# Binder side chains facing a Tir chaperone family protein

The target is a Tir chaperone family protein from Photorhabdus; the sequence may be one domain of it.

Target sequence: MLQEWLKKYQLELPVAGETLCIKNKQAPDVLLERFDENYLLAVKLGDYPGKVLQGVMLQLLQVNNPFSTLYPVRLTADVAGDLLLWLPLSTEATEDECDSAYHKLLDGHQALSPILNPPDDDITKPTEMMFV

Starting antibody, heavy and light variable domains: VH: QVQLVQSGSELKKPGASVKVSCKASGYTFTDNPMNWVRQAPGQGLEWMGWISPKTGVPTYAQGFTGRFVFSLDTSVSTAYLQISSLKAEDTAVYYCARQDTNFEKSIFGALGLDVWGQGTTVTVSS VL: DIQMTQSPSTLSASVGDRVTITCRASQSVSSLLAWYQQKPGKAPKLLIYKASSLESGVPSRFSGSGSGTEFTLTISSLQPDDFATYYCQQGRFLTSTFGQGTKLEIK

Co-folded model of the target and the binder:
Amino acid sequence: MLQEWLKKYQLELPVAGETLCIKNKQAPDVLLERFDENYLLAVKLGDYPGKVLQGVMLQLLQVNNPFSTLYPVRLTADVAGDLLLWLPLSTEATEDECDSAYHKLLDGHQALSPILNPPDDDITKPTEMMFV
Amino acid sequence: QVQLVQSGSELKKPGASVKVSCKASGYTFTDNPMNWVRQAPGQGLEWMGWISPKTGVPTYAQGFTGRFVFSLDTSVSTAYLQISSLKAEDTAVYYCARQDTNFEKSIFGALGLDVWGQGTTVTVSS
Amino acid sequence: DIQMTQSPSTLSASVGDRVTITCRASQSVSSLLAWYQQKPGKAPKLLIYKASSLESGVPSRFSGSGSGTEFTLTISSLQPDDFATYYCQQGRFLTSTFGQGTKLEIK
């Protein structure tokens, strides 16, 4: 269950409105918060550069395709315009399901972060490693 | 120290225009959307909308989609509210307010307005 | 458009009282609600974000609760400095909405 999985990080279940930070050496911070009847697990990809070509935007939208290798991870922008990867966790999620969700977010972060910081002359080219 | 400093009070006639400035300091200006809030005399707070400093794209509340224009100058960390064709009912205090976007406080960043300017009184009278 | 309705519109209370202010949303805003305090002639001050999280520097006598459509702000023991107008604000959607305000007056 989620509570047992959180104990690995010396954390307890968040109360409503509380956001927890799961820190792991050499990995981006992953956030967990209660949202309605579920928990949300999320990682920030980085600052949106304010200008992205149409081809890159289509590639980013394809992350949300149910046949994506990152399924069921979702890609959205927050109010600041920063891109997030996230997924909901059931209150009934097993420790293995929590661990799998956590690592799937980290895999998505690693695969997609280069898209947000490409070389200027290559902003149109998708990262070749994104769908391997 | 995080601060928002607004331009001084304005006295205007109907039909004129006004441009209120809001200069930010003590943080990275592009990290946080800037909100505008109106308060007519003796009335409550009215959210007018916000502008993204990353994209320059404004979002306006219903009722503020016409004569009200949000803009930015990121080189001087300043947000602007321009009101054209001023009417007597535009008489109010106008606040700028920074959206808190600390990811560690909220995953989707829909936090409260954590820093406010001092307000700019705009008076429209014939 | 989300309507935010506060009750009561005006509340009279004495120092030391426990007071509760309610905010209702016309549709679920989850926990994405903030509370503000405003004194006459001053800018509003953020008290609570995400329904129940206390902003830094806000006294612990302030608390918030609720989720979905119904939210409360509670002051456990009123102090003289707490007589002000209080506003809720929903922040779930691309557009935001304030409640109409609750004026807390000295009895």
């Amino acid at each position: 269950m989620l509570q047992e999985w959180l104990k690995k990080y010396q954390l307890e279940l968040p109360v409503a409105g509380e956001t927890l930070c799961i820190k792991n050496k050499q990995a981006p911070d992953v956030l967990l918060e209660r949202f309605d009847e579920n928990y949300l697990l999320a990682v920030k990809l980085g600052d949106y550069p304010g200008k992205v070509l149409q081809g890159v935007m289509l590639q980013l939208l394809q992350v949300n395709n149910p046949f994506s290798t990152l399924y069921p991870v979702r890609l959205t922008a927050d109010v600041a315009g920063d891109l997030l990867l996230w997924l909901p966790l059931s209150t009934e999620a097993t420790e293995d399901e929590c661990d799998s969700a956590y690592h799937k977010l980290l895999d998505g972060h690693q695969a997609l972060s280069p898209i947000l910081n490409p070389p200027d002359d290559d902003i149109t080219k998708p990262t070749e490693m994104m769908f391997v | 120290q995080v601060q928002l400093v607004q331009s001084g009070s304005e006295l205007k006639k109907p039909g004129a225009s006004v441009k209120v400035s809001c200069k930010a300091s003590g943080y990275t200006f592009t990290d946080n959307p800037m909100n505008w809030v109106r308060q007519a005399p003796g009335q409550g707070l009215e959210w007018m909308g916000w502008i993204s400093p990353k994209t320059g794209v404004p979002t306006y509340a219903q009722g503020f989609t016409g004569r009200f224009v949000f803009s930015l100058d990121t080189s001087v960390s300043t947000a602007y509210l321009q009101i054209s064709s001023l009417k007597a009912e535009d008489t109010a205090v106008y606040y700028c307010a920074r959206q808190d976007t600390n990811f560690e406080k909220s995953i989707f960043g829909a936090l409260g307005l954590d820093v406010w300017g001092q307000g700019t009184t705009v008076t429209v009278s014939s | 458009d989300i309507q935010m309705t506060q009750s009561p519109s005006t509340l009279s209370a004495s120092v030391g009282d426990r007071v509760t202010i309610t905010c209702r949303a016309s549709q679920s805003v989850s926990s994405l609600l903030a509370w503000y305090q405003q004194k006459p002639g001053k800018a509003p001050k953020l008290l609570i974000y995400k329904a129940s999280s206390l902003e830094s520097g806000v006294p612990s006598r302030f608390s918030g609760s609720g989720s979905g459509t119904e939210f409360t702000l509670t002051i456990s023991s009123l102090q003289p400095d707490d007589f002000a107008t209080y506003y809720c604000q929903q922040g779930r959607f691309l557009t935001s909405t304030f409640g109409q305000g609750t004026k807390l007056e000295i009895k």

Structures and binding changes alike were computed, and no measurement has confirmed them. Antibody residues are numbered sequentially along each chain.

## CDR-H3 and CDR-L2

Here heavy G109P with light S53G was predicted to keep binding steady, and the starting design remained the running best. Heavy Gly109 had only grazed target Val79, whereas Pro109 packed against target Asp78. Light Ser53 had used its side chain to hydrogen-bond the backbone of target Gly17; glycine has no side chain to do so. Light Lys50 also lost its bond to that backbone, while heavy Pro33 and Trp50 gained packing on Val79. The gains and losses may roughly have cancelled.

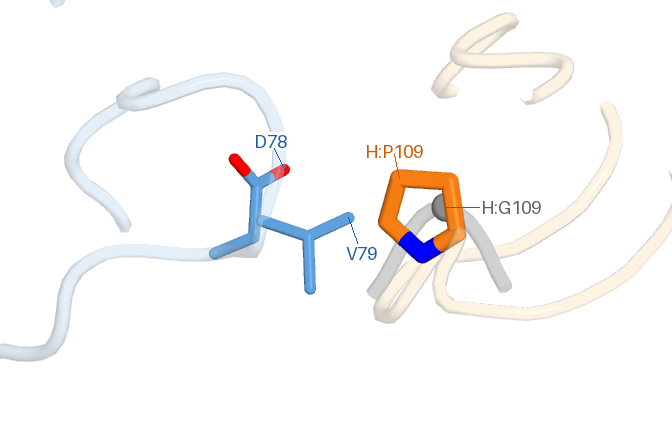
Heavy G109P near target Asp78 and Val79, with the old side chain in gray, the new one in orange and the target's residues in blue. Dashes in these pictures mark polar contacts in a single prediction; the text follows the consensus of the predictions, so the two can differ.

From what the model said, heavy N32H, T101N and F103W with light L94F likely had no effect on binding, so the running best stood. Heavy Trp103 covered the same target residues as Phe103 had: Leu31, Ala42, Val43, Lys44 and Leu84. Heavy Asn101, like Thr101, packed on target Ala80. Heavy position 32 and light position 94 had no lasting target contact before or after. One large aromatic replacing another probably preserved the hydrophobic cover.

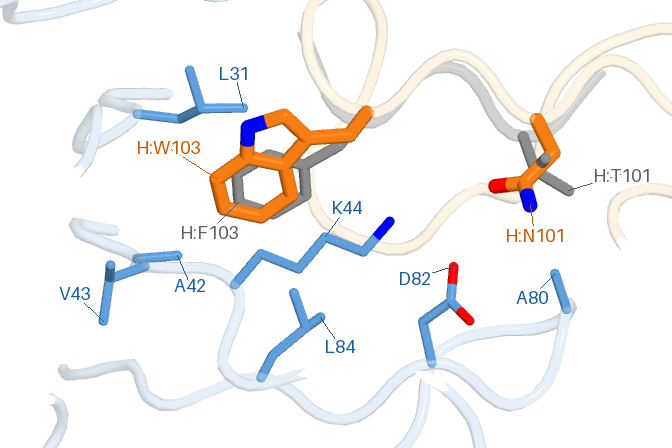
Heavy F103W and T101N, shown with target Leu31, Ala42, Val43, Lys44, Ala80, Asp82 and Leu84.

The heavy I107L and F108Y variant was built from the running best. Toward the target, it was predicted to be the weaker binder, and it was set aside. Heavy Ile107 had packed on target Leu31, Leu32, Glu33, Leu40 and Ala42; Leu107 gave up Leu32 and Leu40 but kept its backbone hydrogen bond to Glu33. Heavy Phe108 had packed on target Leu40, Leu84 and Trp86, whereas Tyr108 kept only Leu40 of these and added Phe35. The lost hydrophobic packing may explain the decline, though the two mutations cannot be separated.

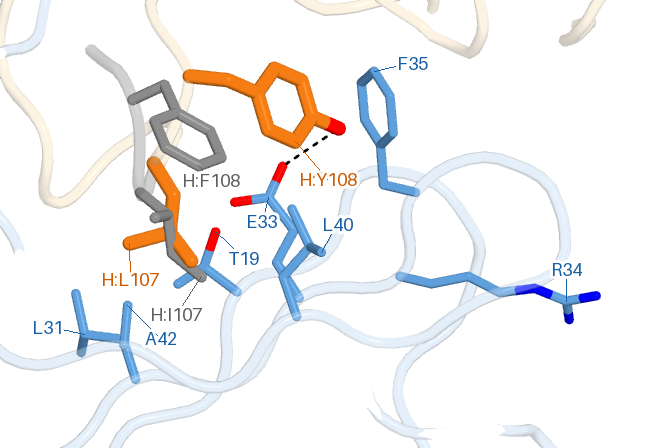
Heavy I107L and F108Y, shown with target Thr19, Leu31, Glu33, Arg34, Phe35, Leu40 and Ala42.

It seems that heavy I107Q and F108L with light S52N, when placed in the running best, were unfavorable to predicted binding, so none was kept. The positions at stake were the same two hydrophobic heavy residues, plus light Ser52, whose side chain had hydrogen-bonded the backbone of target Ala16. The model did not place the new residues reliably, so their contacts cannot explain the result. A polar glutamine among target Leu31, Leu40 and Ala42 is one plausible cost.

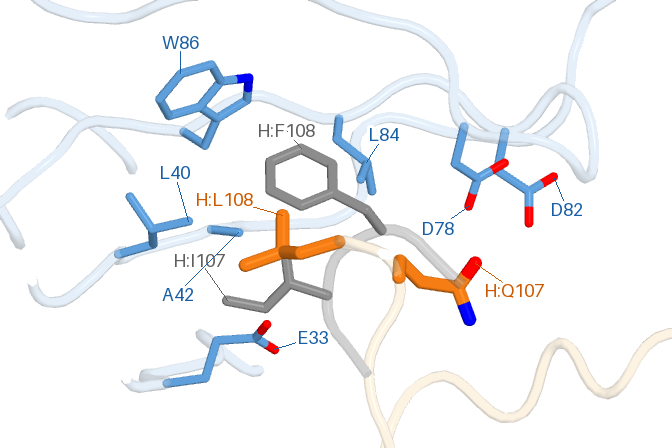
Heavy I107Q and F108L, shown with target Glu33, Leu40, Ala42, Asp78, Asp82, Leu84 and Trp86.

## CDR-H3, CDR-H2 and CDR-L1

Computationally, the binder carrying heavy E104G and S106G bound favorably compared with the running best, and it became the new one. Heavy Glu104 had sat near target Asp29, negative charge beside negative charge; Gly104 only grazed target Thr19 and Leu31. Heavy position 106 touched Thr19 and Glu33 lightly both before and after. On the light chain, the Ser31 side chain now hydrogen-bonded the backbone of target Gly17, and Arg92 formed a salt bridge with target Asp36. Relief of the charge repulsion is a likely contributor, but the two glycines were not tested apart.

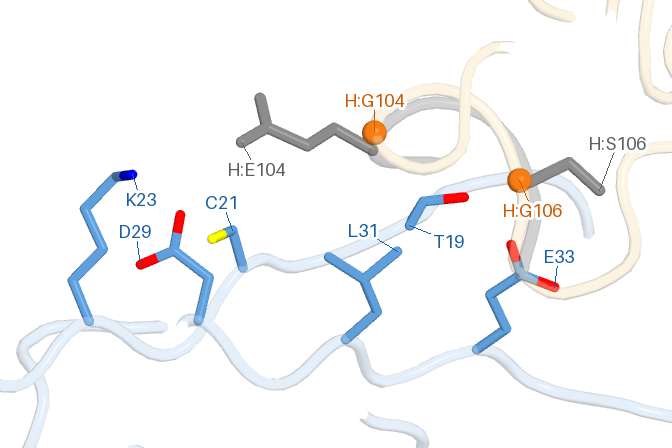
Heavy E104G and S106G, shown with target Thr19, Cys21, Lys23, Asp29, Leu31 and Glu33.

Here heavy F103W with light L32I was predicted to keep binding steady, and the running best was unchanged. Heavy Trp103 again packed on the same target residues as Phe103: Leu31, Ala42, Val43, Lys44 and Leu84. Light Leu32 had lightly touched target Phe35, and Ile32 held no lasting contact. Heavy Pro33 also lost its packing on target Val79. The aromatic ring at 103 seems to matter more than which aromatic supplies it.

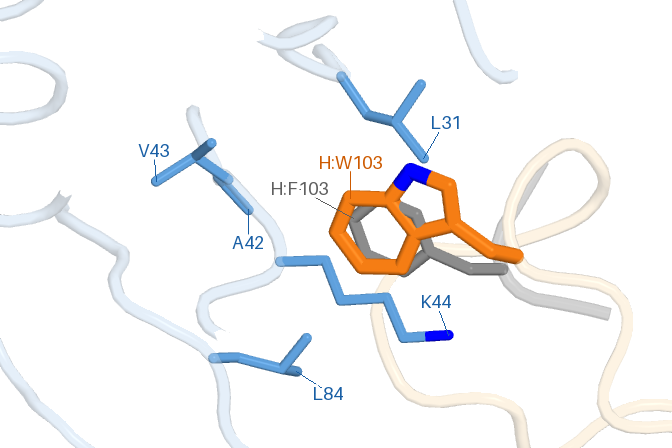
Heavy F103W, shown with target Leu31, Ala42, Val43, Lys44 and Leu84.

From what the model said, heavy S52V with light L32I and T95P likely enhanced binding, and all three mutations were carried forward. Heavy Ser52 had no lasting contact, whereas Val52 reached the edges of target Val79 and Ala80. Nearby, heavy Pro33 gained packing on Ala80 and Trp50 on Val79, though heavy Lys54 lost a side-chain hydrogen bond to the backbone of Ala80. Light Ile32 still grazed target Phe35, and light position 95 stayed clear of the target. A hydrophobic valine suits this small hydrophobic patch, which may have helped, but no variant isolated it.

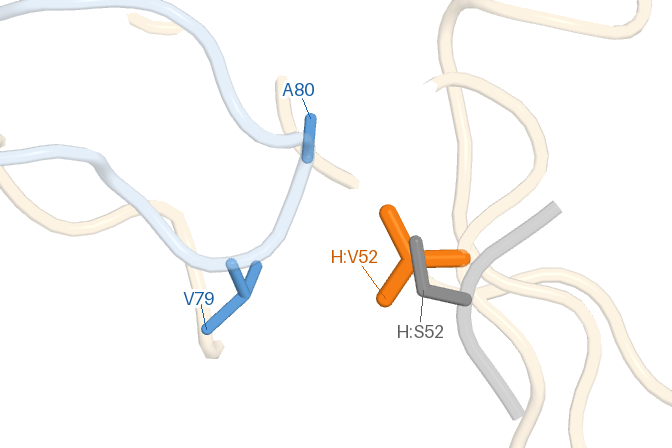
Heavy S52V beside target Val79 and Ala80.

## The CDR-H3 aromatic and the light-chain loops

The variant with heavy D31N, F103L, G109L and A110V was built from the running best. Toward the target, it was predicted to be much the weaker binder, and it was dropped. Heavy Leu103 kept target Leu31 and Lys44 but lost the packing of Phe103 on Ala42, Val43 and Leu84. Heavy Asn31 grazed target Ala80 as Asp31 had, while positions 109 and 110 lost their slight contacts with Val79. The smaller, non-aromatic leucine is a plausible main cost, though the other mutations may have contributed.

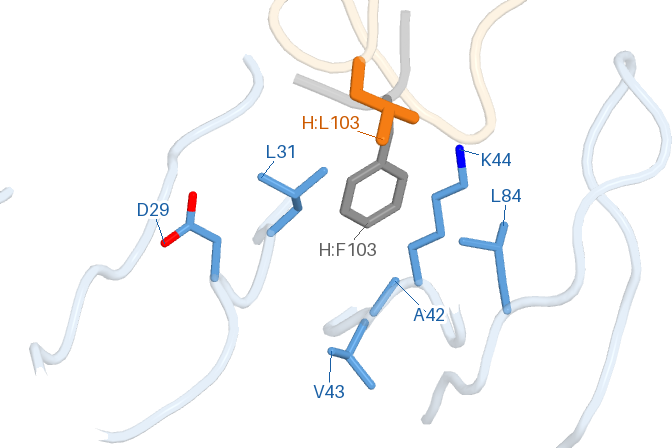
Heavy F103L, shown with target Asp29, Leu31, Ala42, Val43, Lys44 and Leu84.

It seems that heavy A110P with light S30R, S31I and R92K, when placed in the running best, was strongly unfavorable to predicted binding; the running best stayed put. Light Arg30 kept the packing on target Phe35 and added a salt bridge with target Asp36. Against that, light Lys92 lost both the packing on Phe35 and the salt bridge with Asp36 that Arg92 had made. Light Ile31 could not replace the serine's side-chain hydrogen bond to the backbone of target Gly17. Heavy Pro110 grazed Val79 as alanine had. The new charge pair may simply not have repaid these losses.

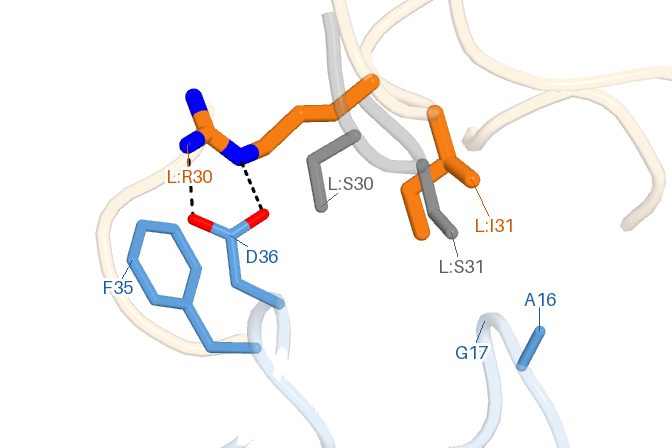
Light S30R and S31I, shown with target Ala16, Gly17, Phe35 and Asp36.

Computationally, the binder carrying heavy D31N, F103W and A110L with light G91L bound favorably compared with the running best, and it replaced it. Heavy Trp103 kept target Leu31, Ala42, Val43 and Lys44 but not Leu84. Heavy Asn31 and Leu110 made the same slight contacts as their predecessors, with Ala80 and Val79, and light Leu91 made none that lasted. Elsewhere, the backbones of heavy Phe108 and target Val79 became hydrogen-bonded, the light Ser30 side chain bonded the backbone of target Asp36, and light Ile32 packed on Phe35. Heavy Ile107 lost its backbone bond to Glu33. The contacts do not show which mutation helped, and F103W had been neutral in earlier company.

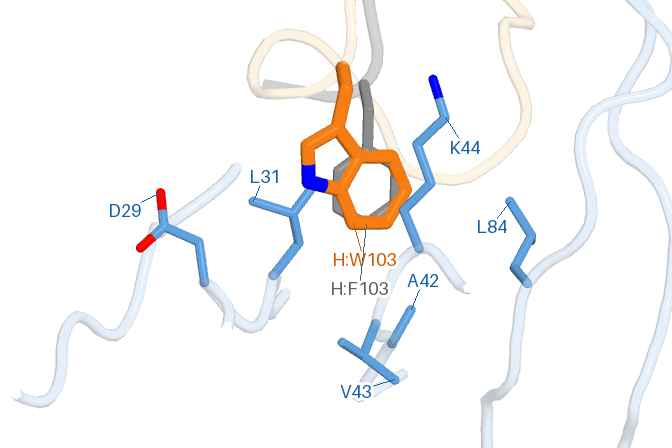
Heavy F103W, shown with target Asp29, Leu31, Ala42, Val43, Lys44 and Leu84.

Here light I32L with S52G was predicted to keep binding steady, so neither was adopted. Light Ile32 had packed on target Phe35, and Leu32 merely brushed it. Light Ser52 had made slight contact with target Ala16 and Gly17, which Gly52 gave up. These peripheral contacts were apparently worth little.

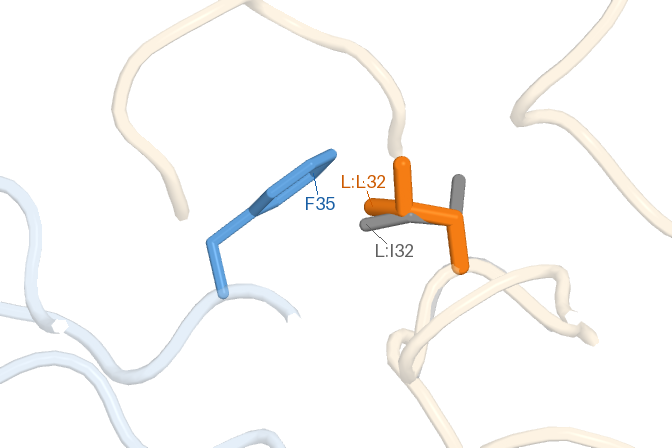
Light I32L beside target Phe35.

## CDR-H2, CDR-H3 and the light-chain rim

From what the model said, heavy K54Y with I107Y likely diminished binding, and by a large margin; the running best was retained. Heavy Lys54 had formed salt bridges with target Asp47 and Asp82, whereas Tyr54 packed on Ala80 and Gly81. Heavy Tyr107 gave up target Leu31, Leu40 and Ala42, turning to Gly17 and Glu33, with side-chain hydrogen bonds to the backbones of Gly17 and Arg34. A neutral tyrosine cannot replace lysine's charge pairing, but the change at 107 may have cost as much.

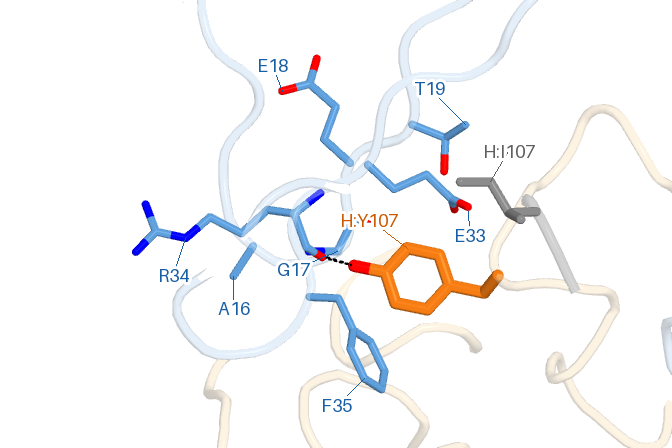
Heavy I107Y, shown with target Ala16, Gly17, Glu18, Thr19, Glu33, Arg34 and Phe35.

The heavy T101I and G106A variant was built from the running best. Toward the target, it was predicted to be the weaker binder, and it was not carried forward. Heavy Ile101 packed on target Ala80 just as Thr101 had, and Ala106 grazed the same Thr19, Leu31 and Glu33 as glycine. The light Ser30 side chain lost its hydrogen bond to the backbone of Asp36, but heavy Ile107 regained a backbone bond to Glu33. These contacts do not account clearly for the decline.

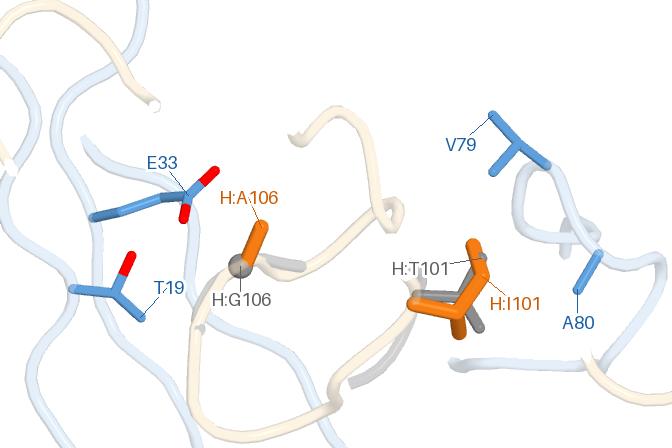
Heavy T101I and G106A, shown with target Thr19, Glu33, Val79 and Ala80.

It seems that heavy Q99I and K105I with light S30M, when placed in the running best, were strongly unfavorable to predicted binding, and all were discarded. Heavy Ile99 lost a slight contact with target Val79. Heavy Ile105 kept the hydrogen bond to Thr19, which comes from the binder's backbone. Light Met30 packed on target Phe35 and Asp36 but lost serine's side-chain bond to the Asp36 backbone. Light Lys50 also lost its salt bridge with Glu33. Methionine's inability to hydrogen-bond as serine did may be part of the cost.

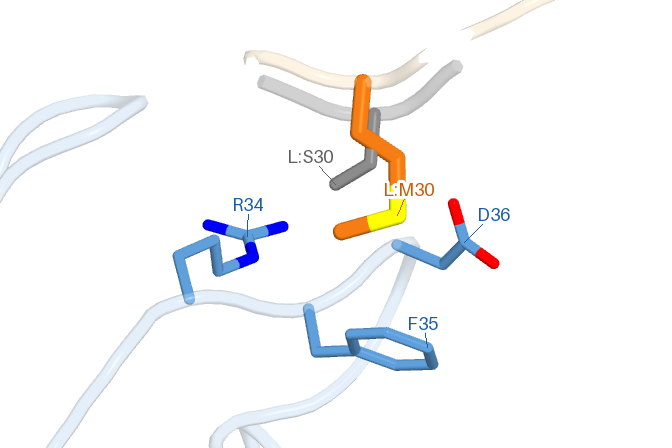
Light S30M, shown with target Arg34, Phe35 and Asp36.

Computationally, the binder carrying heavy G104V and G109K with light S31T bound unfavorably compared with the running best, which therefore stood. Heavy Lys109 formed salt bridges with target Asp78 and Asp82, but it also lay near the like-charged Lys44. Heavy Val104 still only grazed Thr19 and Leu31. Light Thr31 packed on target Ala16 and Gly17 while losing serine's side-chain bond to the Gly17 backbone. The repulsion from Lys44 may have offset some of the new attraction.

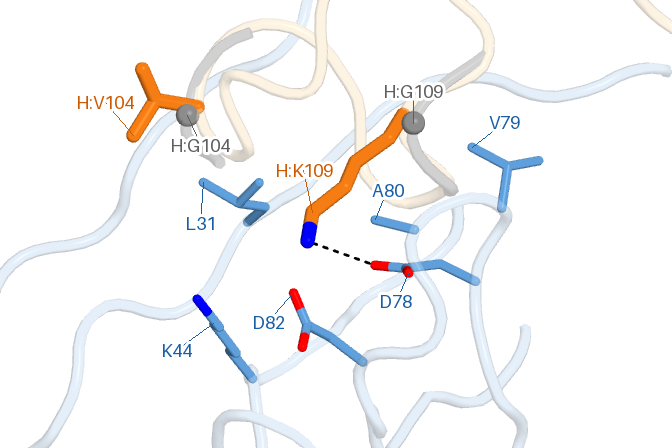
Heavy G109K and G104V, shown with target Leu31, Lys44, Asp78, Val79, Ala80 and Asp82.

Here heavy G104Q with light S30F and S52N was predicted to lower binding, and the running best was kept. Heavy Gln104 spread its slight contacts over target Thr19, Cys21, Asp29 and Leu31. Light Phe30 packed on Phe35 and Asp36 but lost the hydrogen bond to the Asp36 backbone, while the light Asn52 side chain gained one to the backbone of Ala16. Light Arg92 lost both its packing on Phe35 and its salt bridge with Asp36. That lost charge pairing is a plausible cost, whichever mutation caused it.

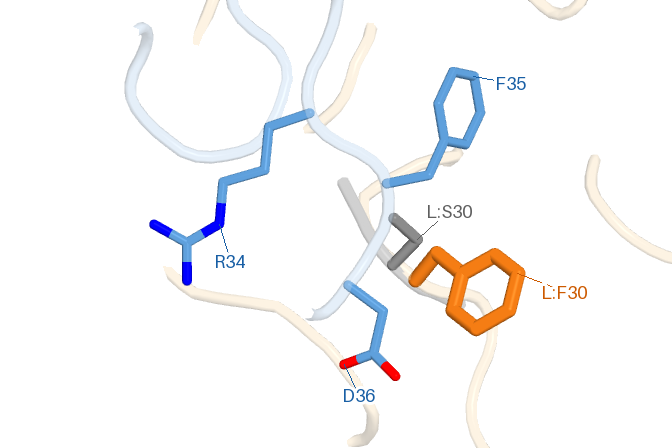
Light S30F, shown with target Arg34, Phe35 and Asp36.

From what the model said, heavy V52S, G104E and G106S with light S31T likely diminished binding, and the running best was left as it was. Heavy Val52 had packed on target Ala80; Ser52 had no lasting contact. Heavy Glu104 and Ser106 made only slight contacts, and Thr31 again exchanged serine's bond to the Gly17 backbone for packing on Ala16 and Gly17. Losing the hydrophobic contact at Ala80 may have contributed, but the mutations were not separated.

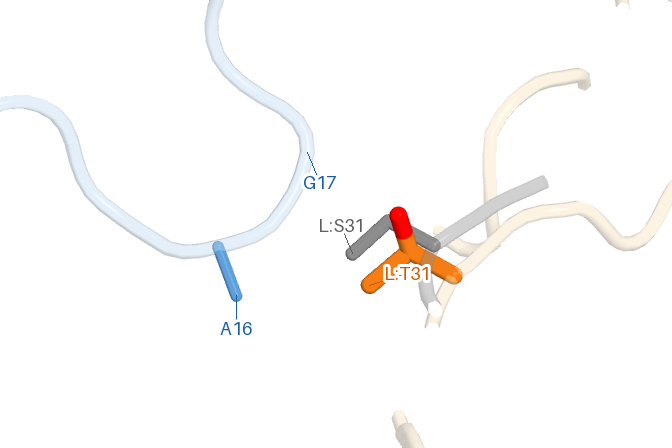
Light S31T beside target Ala16 and Gly17.

## The overall best design

The overall best was the variant that introduced heavy D31N, F103W and A110L with light G91L, on top of the mutations already carried forward: heavy S52V, E104G and S106G, and light L32I and T95P. It was predicted to bind far better than the starting design.

Final antibody, heavy and light variable domains: VH: QVQLVQSGSELKKPGASVKVSCKASGYTFTNNPMNWVRQAPGQGLEWMGWIVPKTGVPTYAQGFTGRFVFSLDTSVSTAYLQISSLKAEDTAVYYCARQDTNWGKGIFGLLGLDVWGQGTTVTVSS VL: DIQMTQSPSTLSASVGDRVTITCRASQSVSSILAWYQQKPGKAPKLLIYKASSLESGVPSRFSGSGSGTEFTLTISSLQPDDFATYYCQQLRFLPSTFGQGTKLEIK

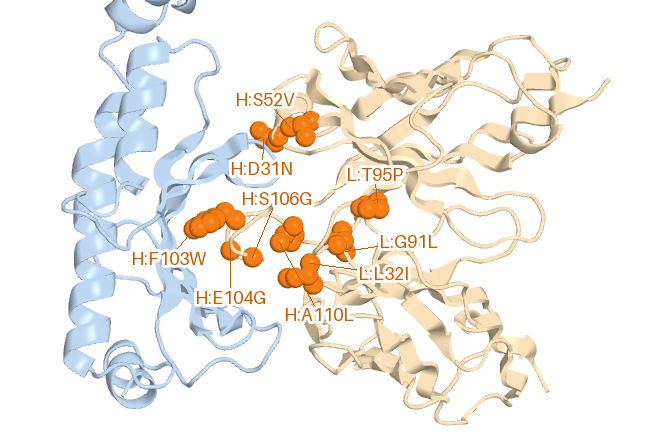
The whole final complex, with the target in pale blue, the binder in pale orange and the side chains that differ from the start as orange spheres.

## What this target wants from a binder

The predictions favor a hydrophobic center on CDR-H3. Heavy position 103 wants a large aromatic against target Leu31, Ala42, Val43 and Lys44: phenylalanine and tryptophan were often interchangeable, while leucine appeared in a much weaker variant. Isoleucine at heavy 107 and phenylalanine at heavy 108 are the safest choices, since every replacement tried there came in a weaker variant, though always in company.

Around that center, small residues and well-placed charges are favored. Glycine at heavy 104 and 106 belonged to an improved design, and later substitutions at either position came in weaker variants. A negative charge near target Asp29 is best avoided. Valine at heavy 52 suits the Val79 and Ala80 patch, and lysine at heavy 54 can pair with Asp47 and Asp82.

On the light chain, the predictions favor serine at 30 and 31, whose side chains can bond the backbones of Asp36 and Gly17, and arginine at 92, which can pair with Asp36. Bulkier replacements at 30 and 31 added packing or charge without a predicted gain. Lysine at light 50 faces Glu33 and was never varied. Light position 32 accepts leucine or isoleucine, and glycine was tolerated at light 52 and 53. Because most mutations were tested together, these preferences remain provisional.